Side-chain swaps in a minibinder against HPA2

The target is the histone acetyltransferase HPA2 from Aliivibrio.

Target sequence: MDKIIFQRVTDCEYPSLFSIYKKYLKPTIEEALGWDELYQQQRFNQSYQKEWFDWIMYNGERLGIICTKPDAIRSTIHIHLLIVFEKYQNKGVGTAVMKCYQKHYSDAVTKSCLSAFKVNKSVINFYLSLGYQIVREDEHFVEMERSLCFSGYMGES

Starting binder sequence: GISPREAQLRFMLLEARHMLMRLEALLAERPPDATDRETRGIRRAIAALRTILEKYADIGKTDIAEAIAELNFLGSPEYNEEVAEILDDYRSQ

In silico complex, binder last:
């Protein structure tokens, strides 16, 4: 997994991303709230910029997609979406992806954050195992954060 | 069970509640007397979100088309340019 590469989604590939989003997110959204196809497609196109999407690549294969947005004002990176394709799940791919991604941004931001559906306990437990903490919650969501700033404690007494 | 328009409204209300929580957290990090443009916009967005979420708290008694239209108007510059900018800046959680 040390050879994971992030490859920017191209303009011609972007239109296919909603079908991937729907496959992996519709079951959760439909159970919790119901599903309106036209609204969800419009929201996807309005809420996500193509520049935020990368293919997760390993040995020439696409293992999934990741969608992240840096926020320079707050020195954070927001993980909007992390999808590991079904045939690569439960093989440590998500953990390897997150470790590689952290290395990529550790000099640019000091914090990583995300929101997750409260009902999706497996996703919450995944991020807890990576050192994220729940910092706020409401009826339907938890917000989770992790500090990325470790070097300040080793050489400065 | 749930019609497509009700599903849309439920999702929009969920996102509005989530946005409110985020904006309240951001405001709490600021001096209580701060008057810069962003802080004013955050306060106005919080007030607007609270009002609309209270109005449509009971979906069973809600005119779905009216609620969708009001939520869309809240996010538009025609309602308030500062609010629209704040909601656009913090959308996409």

Every structure and effect reported here comes from a model's prediction of the interface, not from measurement.

The first round makes the swap Q8Y in the binder's first helix, where the glutamine rests against the target's D36 and Y39. The variant is far less likely to bind, by the model, so the starting design remains the incumbent, the best so far. The model cannot place this variant reliably, which leaves no contacts to read. The tyrosine ring may simply be too bulky here.

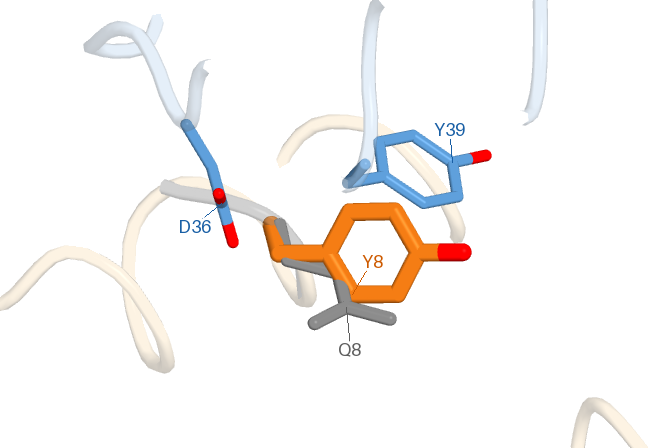
Q8Y laid onto the earlier design's pose near target D36 and Y39, with the old side chain gray, the new one orange and target residues blue. These views use one predicted model apiece and draw its polar contacts as dashes; only those that persist from model to model count as bonds in the text.

Round two tries R5P, at a first-helix arginine that only grazes the target's D36. Predicted affinity is much higher, and this becomes the incumbent. The proline also just grazes D36, and binder L26 slips off target R74, so the contacts don't explain the gain. Proline is often comfortable in a helix's first turn and may help set its shape.

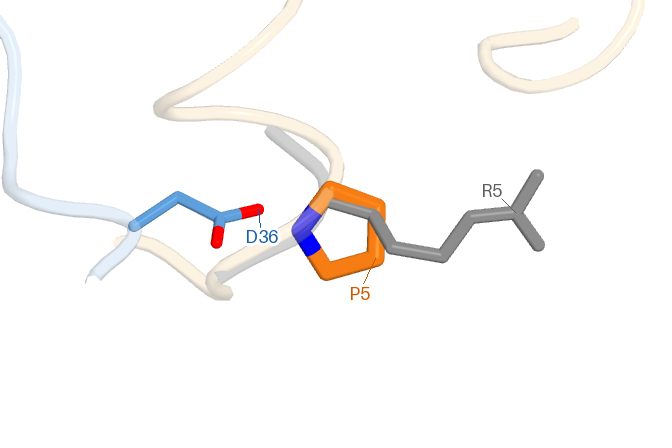
R5P beside target D36.

Next comes L14I, at a leucine further along the same helix that lies against the target's L33, H140 and F141. It is predicted to bind worse and is dropped. Isoleucine keeps those neighbors, but binder R10 loses touch with target L33. A side chain that branches close to the backbone may fit awkwardly here.

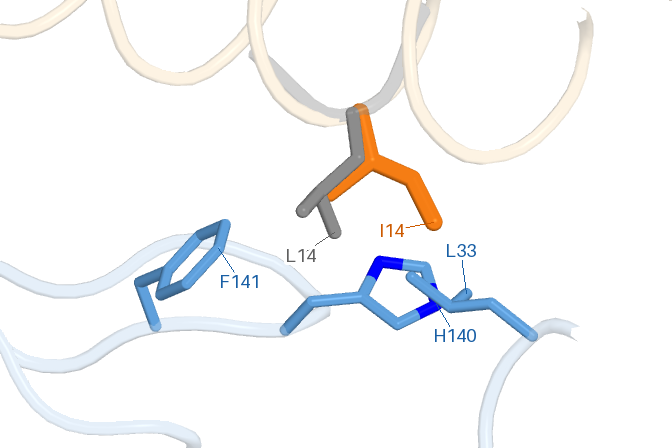
L14I among target L33, H140 and F141.

Round four is A7E. This first-helix alanine sits against G34 and W35 in a target loop. The swap is predicted to destabilize the complex severely, and the incumbent stays. No trustworthy bound arrangement emerges. Probably the helix passes too close to the loop for a long, charged side chain, and the target's nearby D36 could add repulsion.

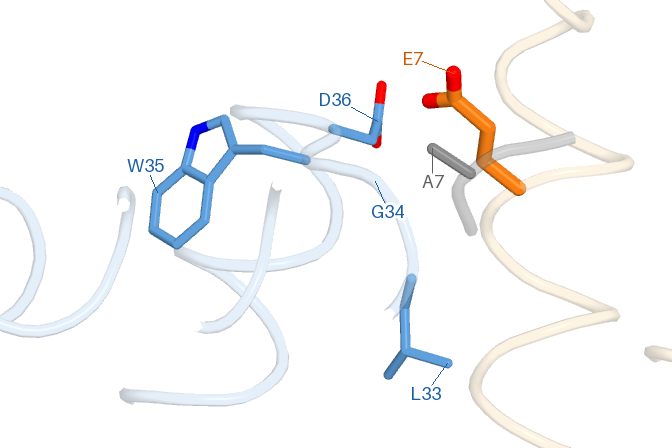
A7E with target L33, G34, W35 and D36.

M21N changes a methionine late in the first helix that spreads over the target's R136, E137, D138 and E143. The result is expected to be a weaker binder and is set aside. Asparagine only skims R136 and D138. Binder H18 and A25 also lose contact with target F141 and R136 respectively, and binder R22 loses its salt bridge to target E143. The short side chain seems unable to span this surface.

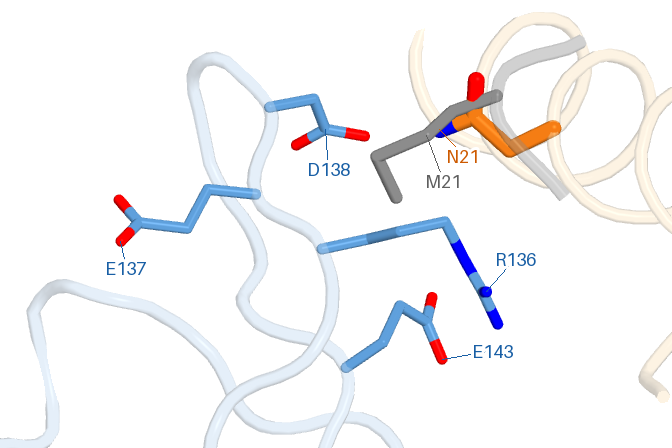
M21N facing target R136, E137, D138 and E143.

Round six makes L14A, returning to the leucine that meets the target's L33, H140 and F141. This design is predicted to bind far better and takes over, carrying R5P/L14A. Alanine still touches L33 and H140 but not F141, and binder H18 gains a backbone hydrogen bond to target D138. Taken with the isoleucine result, this suggests a crowded spot where a small residue lets the helix settle.

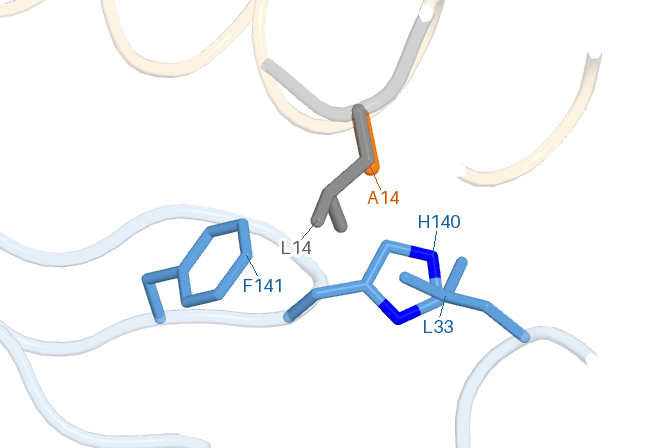
L14A among target L33, H140 and F141.

R10S replaces a first-helix arginine that lies along the target's L33 and hydrogen bonds to its backbone. Predicted affinity is lower, so arginine stays. Serine touches L33 but lacks the hydrogen bond. The bond from binder H18 to target D138 also goes, as does the contact of binder R91 with target S47. Serine is probably too short to reach the loop's backbone.

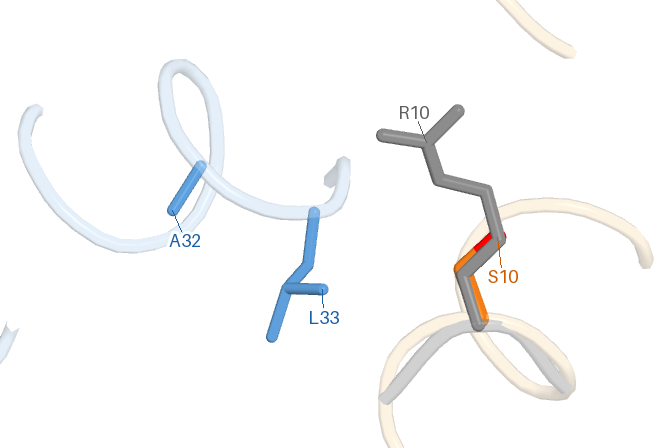
R10S near target A32 and L33.

Round eight tries Q8I, at the glutamine resting on the target's D36 and Y39. By the model, it is less likely to bind than the incumbent and is not kept. Isoleucine holds both contacts, but binder P4, H18 and R91 lose interactions with target D36, D138 and S47 respectively. Given the tyrosine result too, this position seems to prefer a flexible polar side chain to a branched or aromatic one.

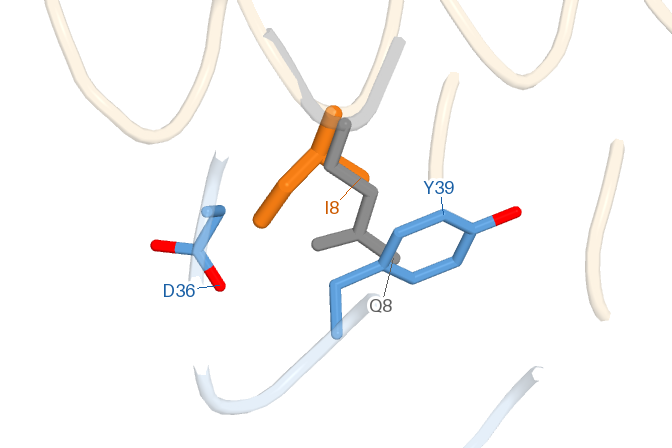
Q8I beside target D36 and Y39.

L26E alters the far end of the first helix, where leucine scarcely reaches the target's R74. Predicted affinity is about the same, and the incumbent holds. The glutamate forms a salt bridge with R74, and binder D89 forms one with target K69, while binder H18 loses its backbone bond to target D138. Exposed charges are already well served by water, which may be why pairing them adds so little.

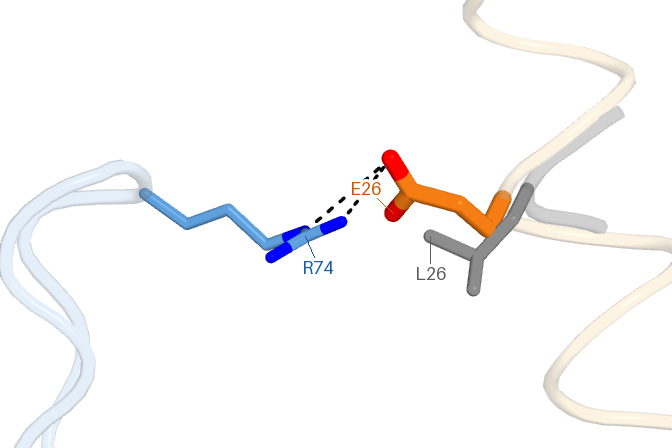
L26E with target R74.

Round ten is M21R, at the methionine that now covers the target's R136, E137 and D138. The variant is predicted to bind about as well, and methionine is retained. Arginine only brushes R136. Binder H18 gains contact with target S115 but gives up interactions with D138 and E143, and binder R22 gains a hydrogen bond to target H78. These trades may cancel, whereas asparagine brought only losses.

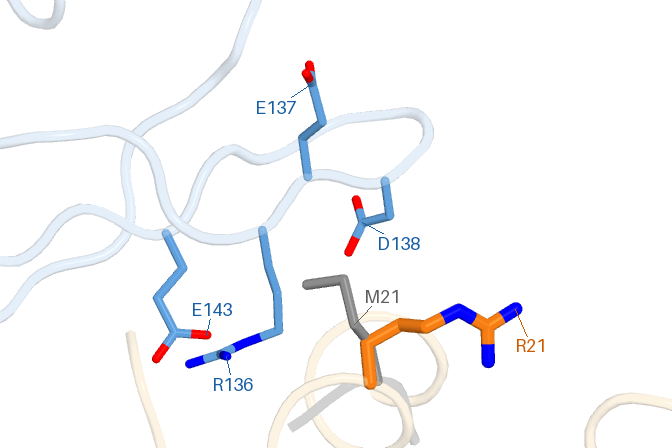
M21R facing target R136, E137, D138 and E143.

P4S changes the proline at the start of the first helix, which leans on the target's D36. The predicted stability of the complex hardly moves, so the swap is left behind. Serine makes a backbone hydrogen bond to D36 in place of the packing, apparently an even exchange.

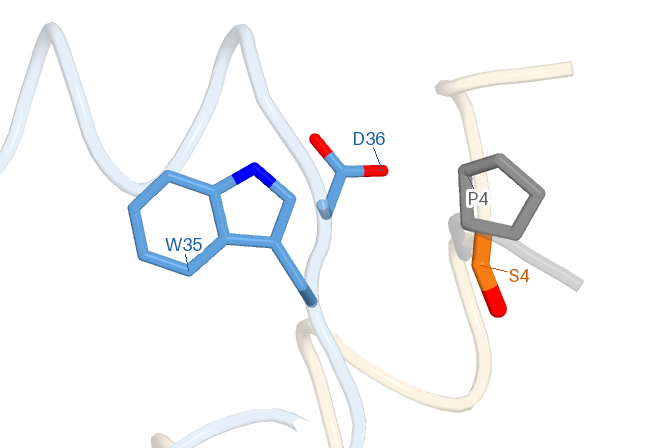
P4S near target W35 and D36.

Round twelve makes R10E, at the arginine that contacts the target's L33 and bonds to its backbone. This variant is expected to be a much weaker binder and is discarded. Glutamate hardly meets L33, and binder P4, H18 and R91 lose interactions with target D36, D138 and S47 respectively. A carboxylate cannot donate arginine's hydrogen bond, and negative charge near the loop bearing D36 may explain why it fares worse than serine.

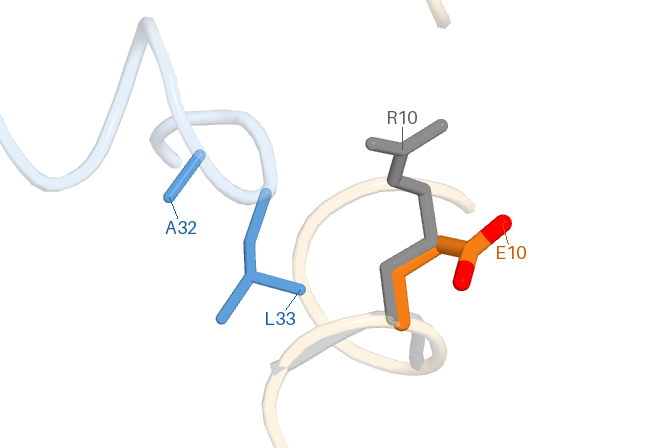
R10E near target A32 and L33.

Q93F moves to the binder's C-terminal residue, a glutamine in only glancing contact with the target's R43, Y48, H78, H80 and S115. The model finds it about as likely to bind, and the incumbent stands. Phenylalanine settles against target R43 and F141, with a backbone hydrogen bond to Y48. Binder H18 gains contact with target S115 but loses its backbone bond to D138, and binder H18 and R22 both lose interactions with target E143, perhaps offsetting the new packing.

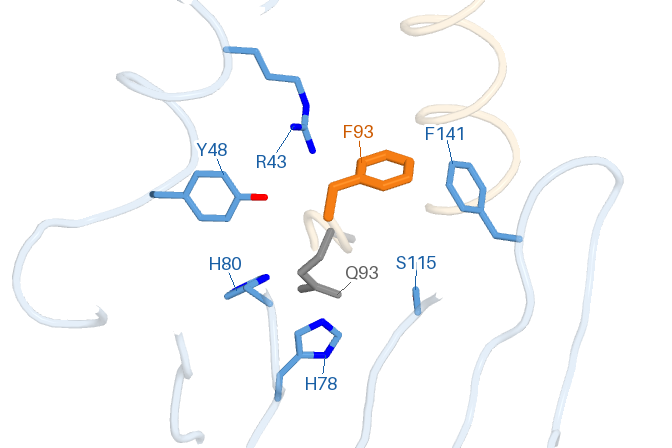
Q93F with target R43, Y48, H78, H80, S115 and F141.

Round fourteen tries Q93N at the same loosely held glutamine. Predicted affinity is essentially unchanged, and the swap is not carried forward. Asparagine makes backbone hydrogen bonds to the target's R43 and Y48 and touches F141. Those bonds, with a small polar side chain, seem insufficient to make a difference.

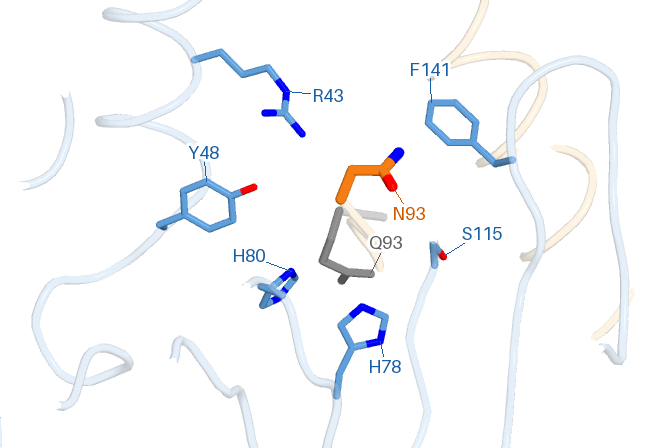
Q93N with target R43, Y48, H78, H80, S115 and F141.

I2Y edits the binder's N-terminal loop, where isoleucine just brushes the target's L33. It is predicted to bind neither better nor worse, so isoleucine remains. Tyrosine only skims target L33 and G34, and binder H18 loses its backbone bond to target D138. The position is probably too peripheral to matter much.

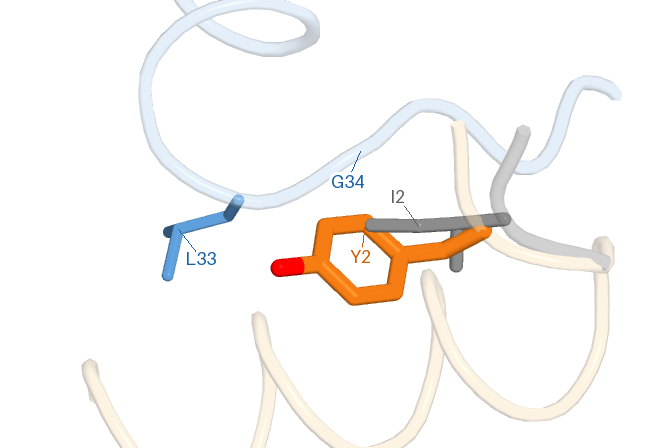
I2Y beside target L33 and G34.

Round sixteen is F11L. This first-helix phenylalanine nestles among the target's I29, L33, Y39, Q40 and R43. The swap is predicted to destabilize the complex and is rejected. Leucine keeps L33, Y39 and R43 but misses I29 and Q40, and the backbone bond from binder H18 to target D138 disappears. Leucine is hydrophobic too, but likely leaves part of the pocket unfilled.

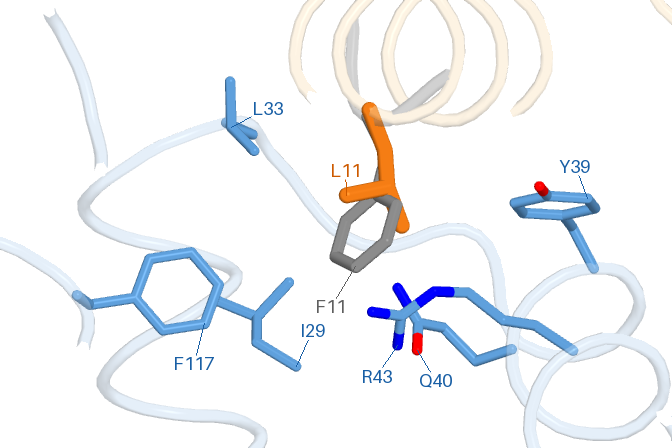
F11L among target I29, L33, Y39, Q40, R43 and F117.

P4N revisits the proline that leans on the target's D36. The variant is expected to be about as strong a binder, and the incumbent is unchanged. Asparagine keeps that contact and adds a backbone hydrogen bond to D36. Binder Q93 gains a backbone bond to target R43, while binder R10 loses its packing against target L33. As with serine, the position appears tolerant of a small polar residue.

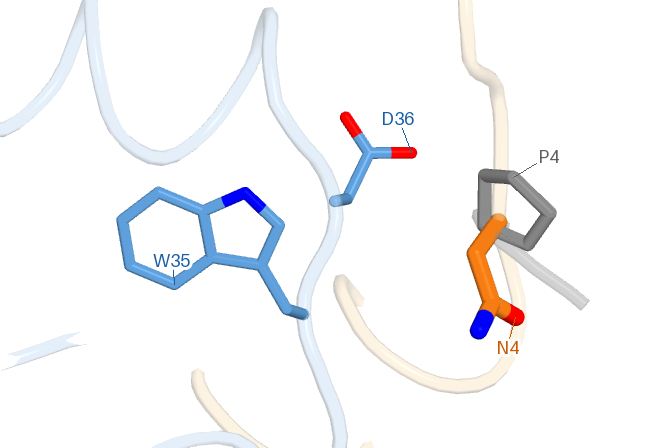
P4N near target W35 and D36.

Round eighteen makes Q93I, at the terminal glutamine that lightly touches the target's R43, Y48, H78, H80 and S115. Predicted affinity is higher, making this the incumbent. Isoleucine presses against target R43 and F141 and forms backbone hydrogen bonds to R43, Y48 and H80, while binder H18 trades packing against target E143 for S115. Neither phenylalanine nor asparagine made the H80 bond, so a compact hydrophobic side chain may seat the tail more fully.

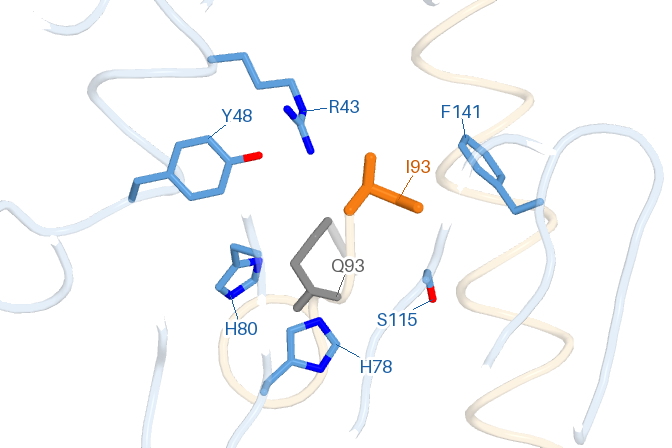
Q93I with target R43, Y48, H78, H80, S115 and F141.

The best design of the series carries R5P/L14A/Q93I and is predicted to bind far better than the start.

Final binder sequence: GISPPEAQLRFMLAEARHMLMRLEALLAERPPDATDRETRGIRRAIAALRTILEKYADIGKTDIAEAIAELNFLGSPEYNEEVAEILDDYRSI

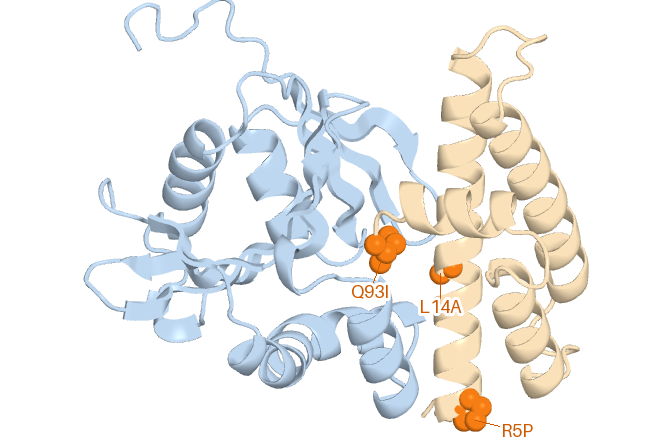
The whole final complex, with the target pale blue, the binder pale orange and the side chains changed by R5P/L14A/Q93I as orange spheres.

For this target, the predictions favor a closely fitted first helix backed by an anchored tail. On the binder, that means an aromatic ring at 11 for the pocket around target I29, L33 and Y39, with alanine at 7 against target G34 and W35, and at 14 against target L33 and H140. They favor glutamine at 8 beside target D36 and Y39, arginine at 10 along target L33, and a long side chain at 21 near target R136, where methionine and arginine do about equally well. Proline is favored at 5 despite making little contact, and isoleucine at 93, against target R43 and F141.

The predictions argue most strongly against glutamate at binder positions 7 or 10, tyrosine at 8 and bulky aliphatic residues at 14. They also disfavor isoleucine at 8 and the shorter side chains tried at 10, 11 and 21. The swaps at 2, 4 and 26 leave predicted affinity about where it was, even when they add a hydrogen bond or salt bridge, so a close fit appears to count for more here than extra contacts at the edge.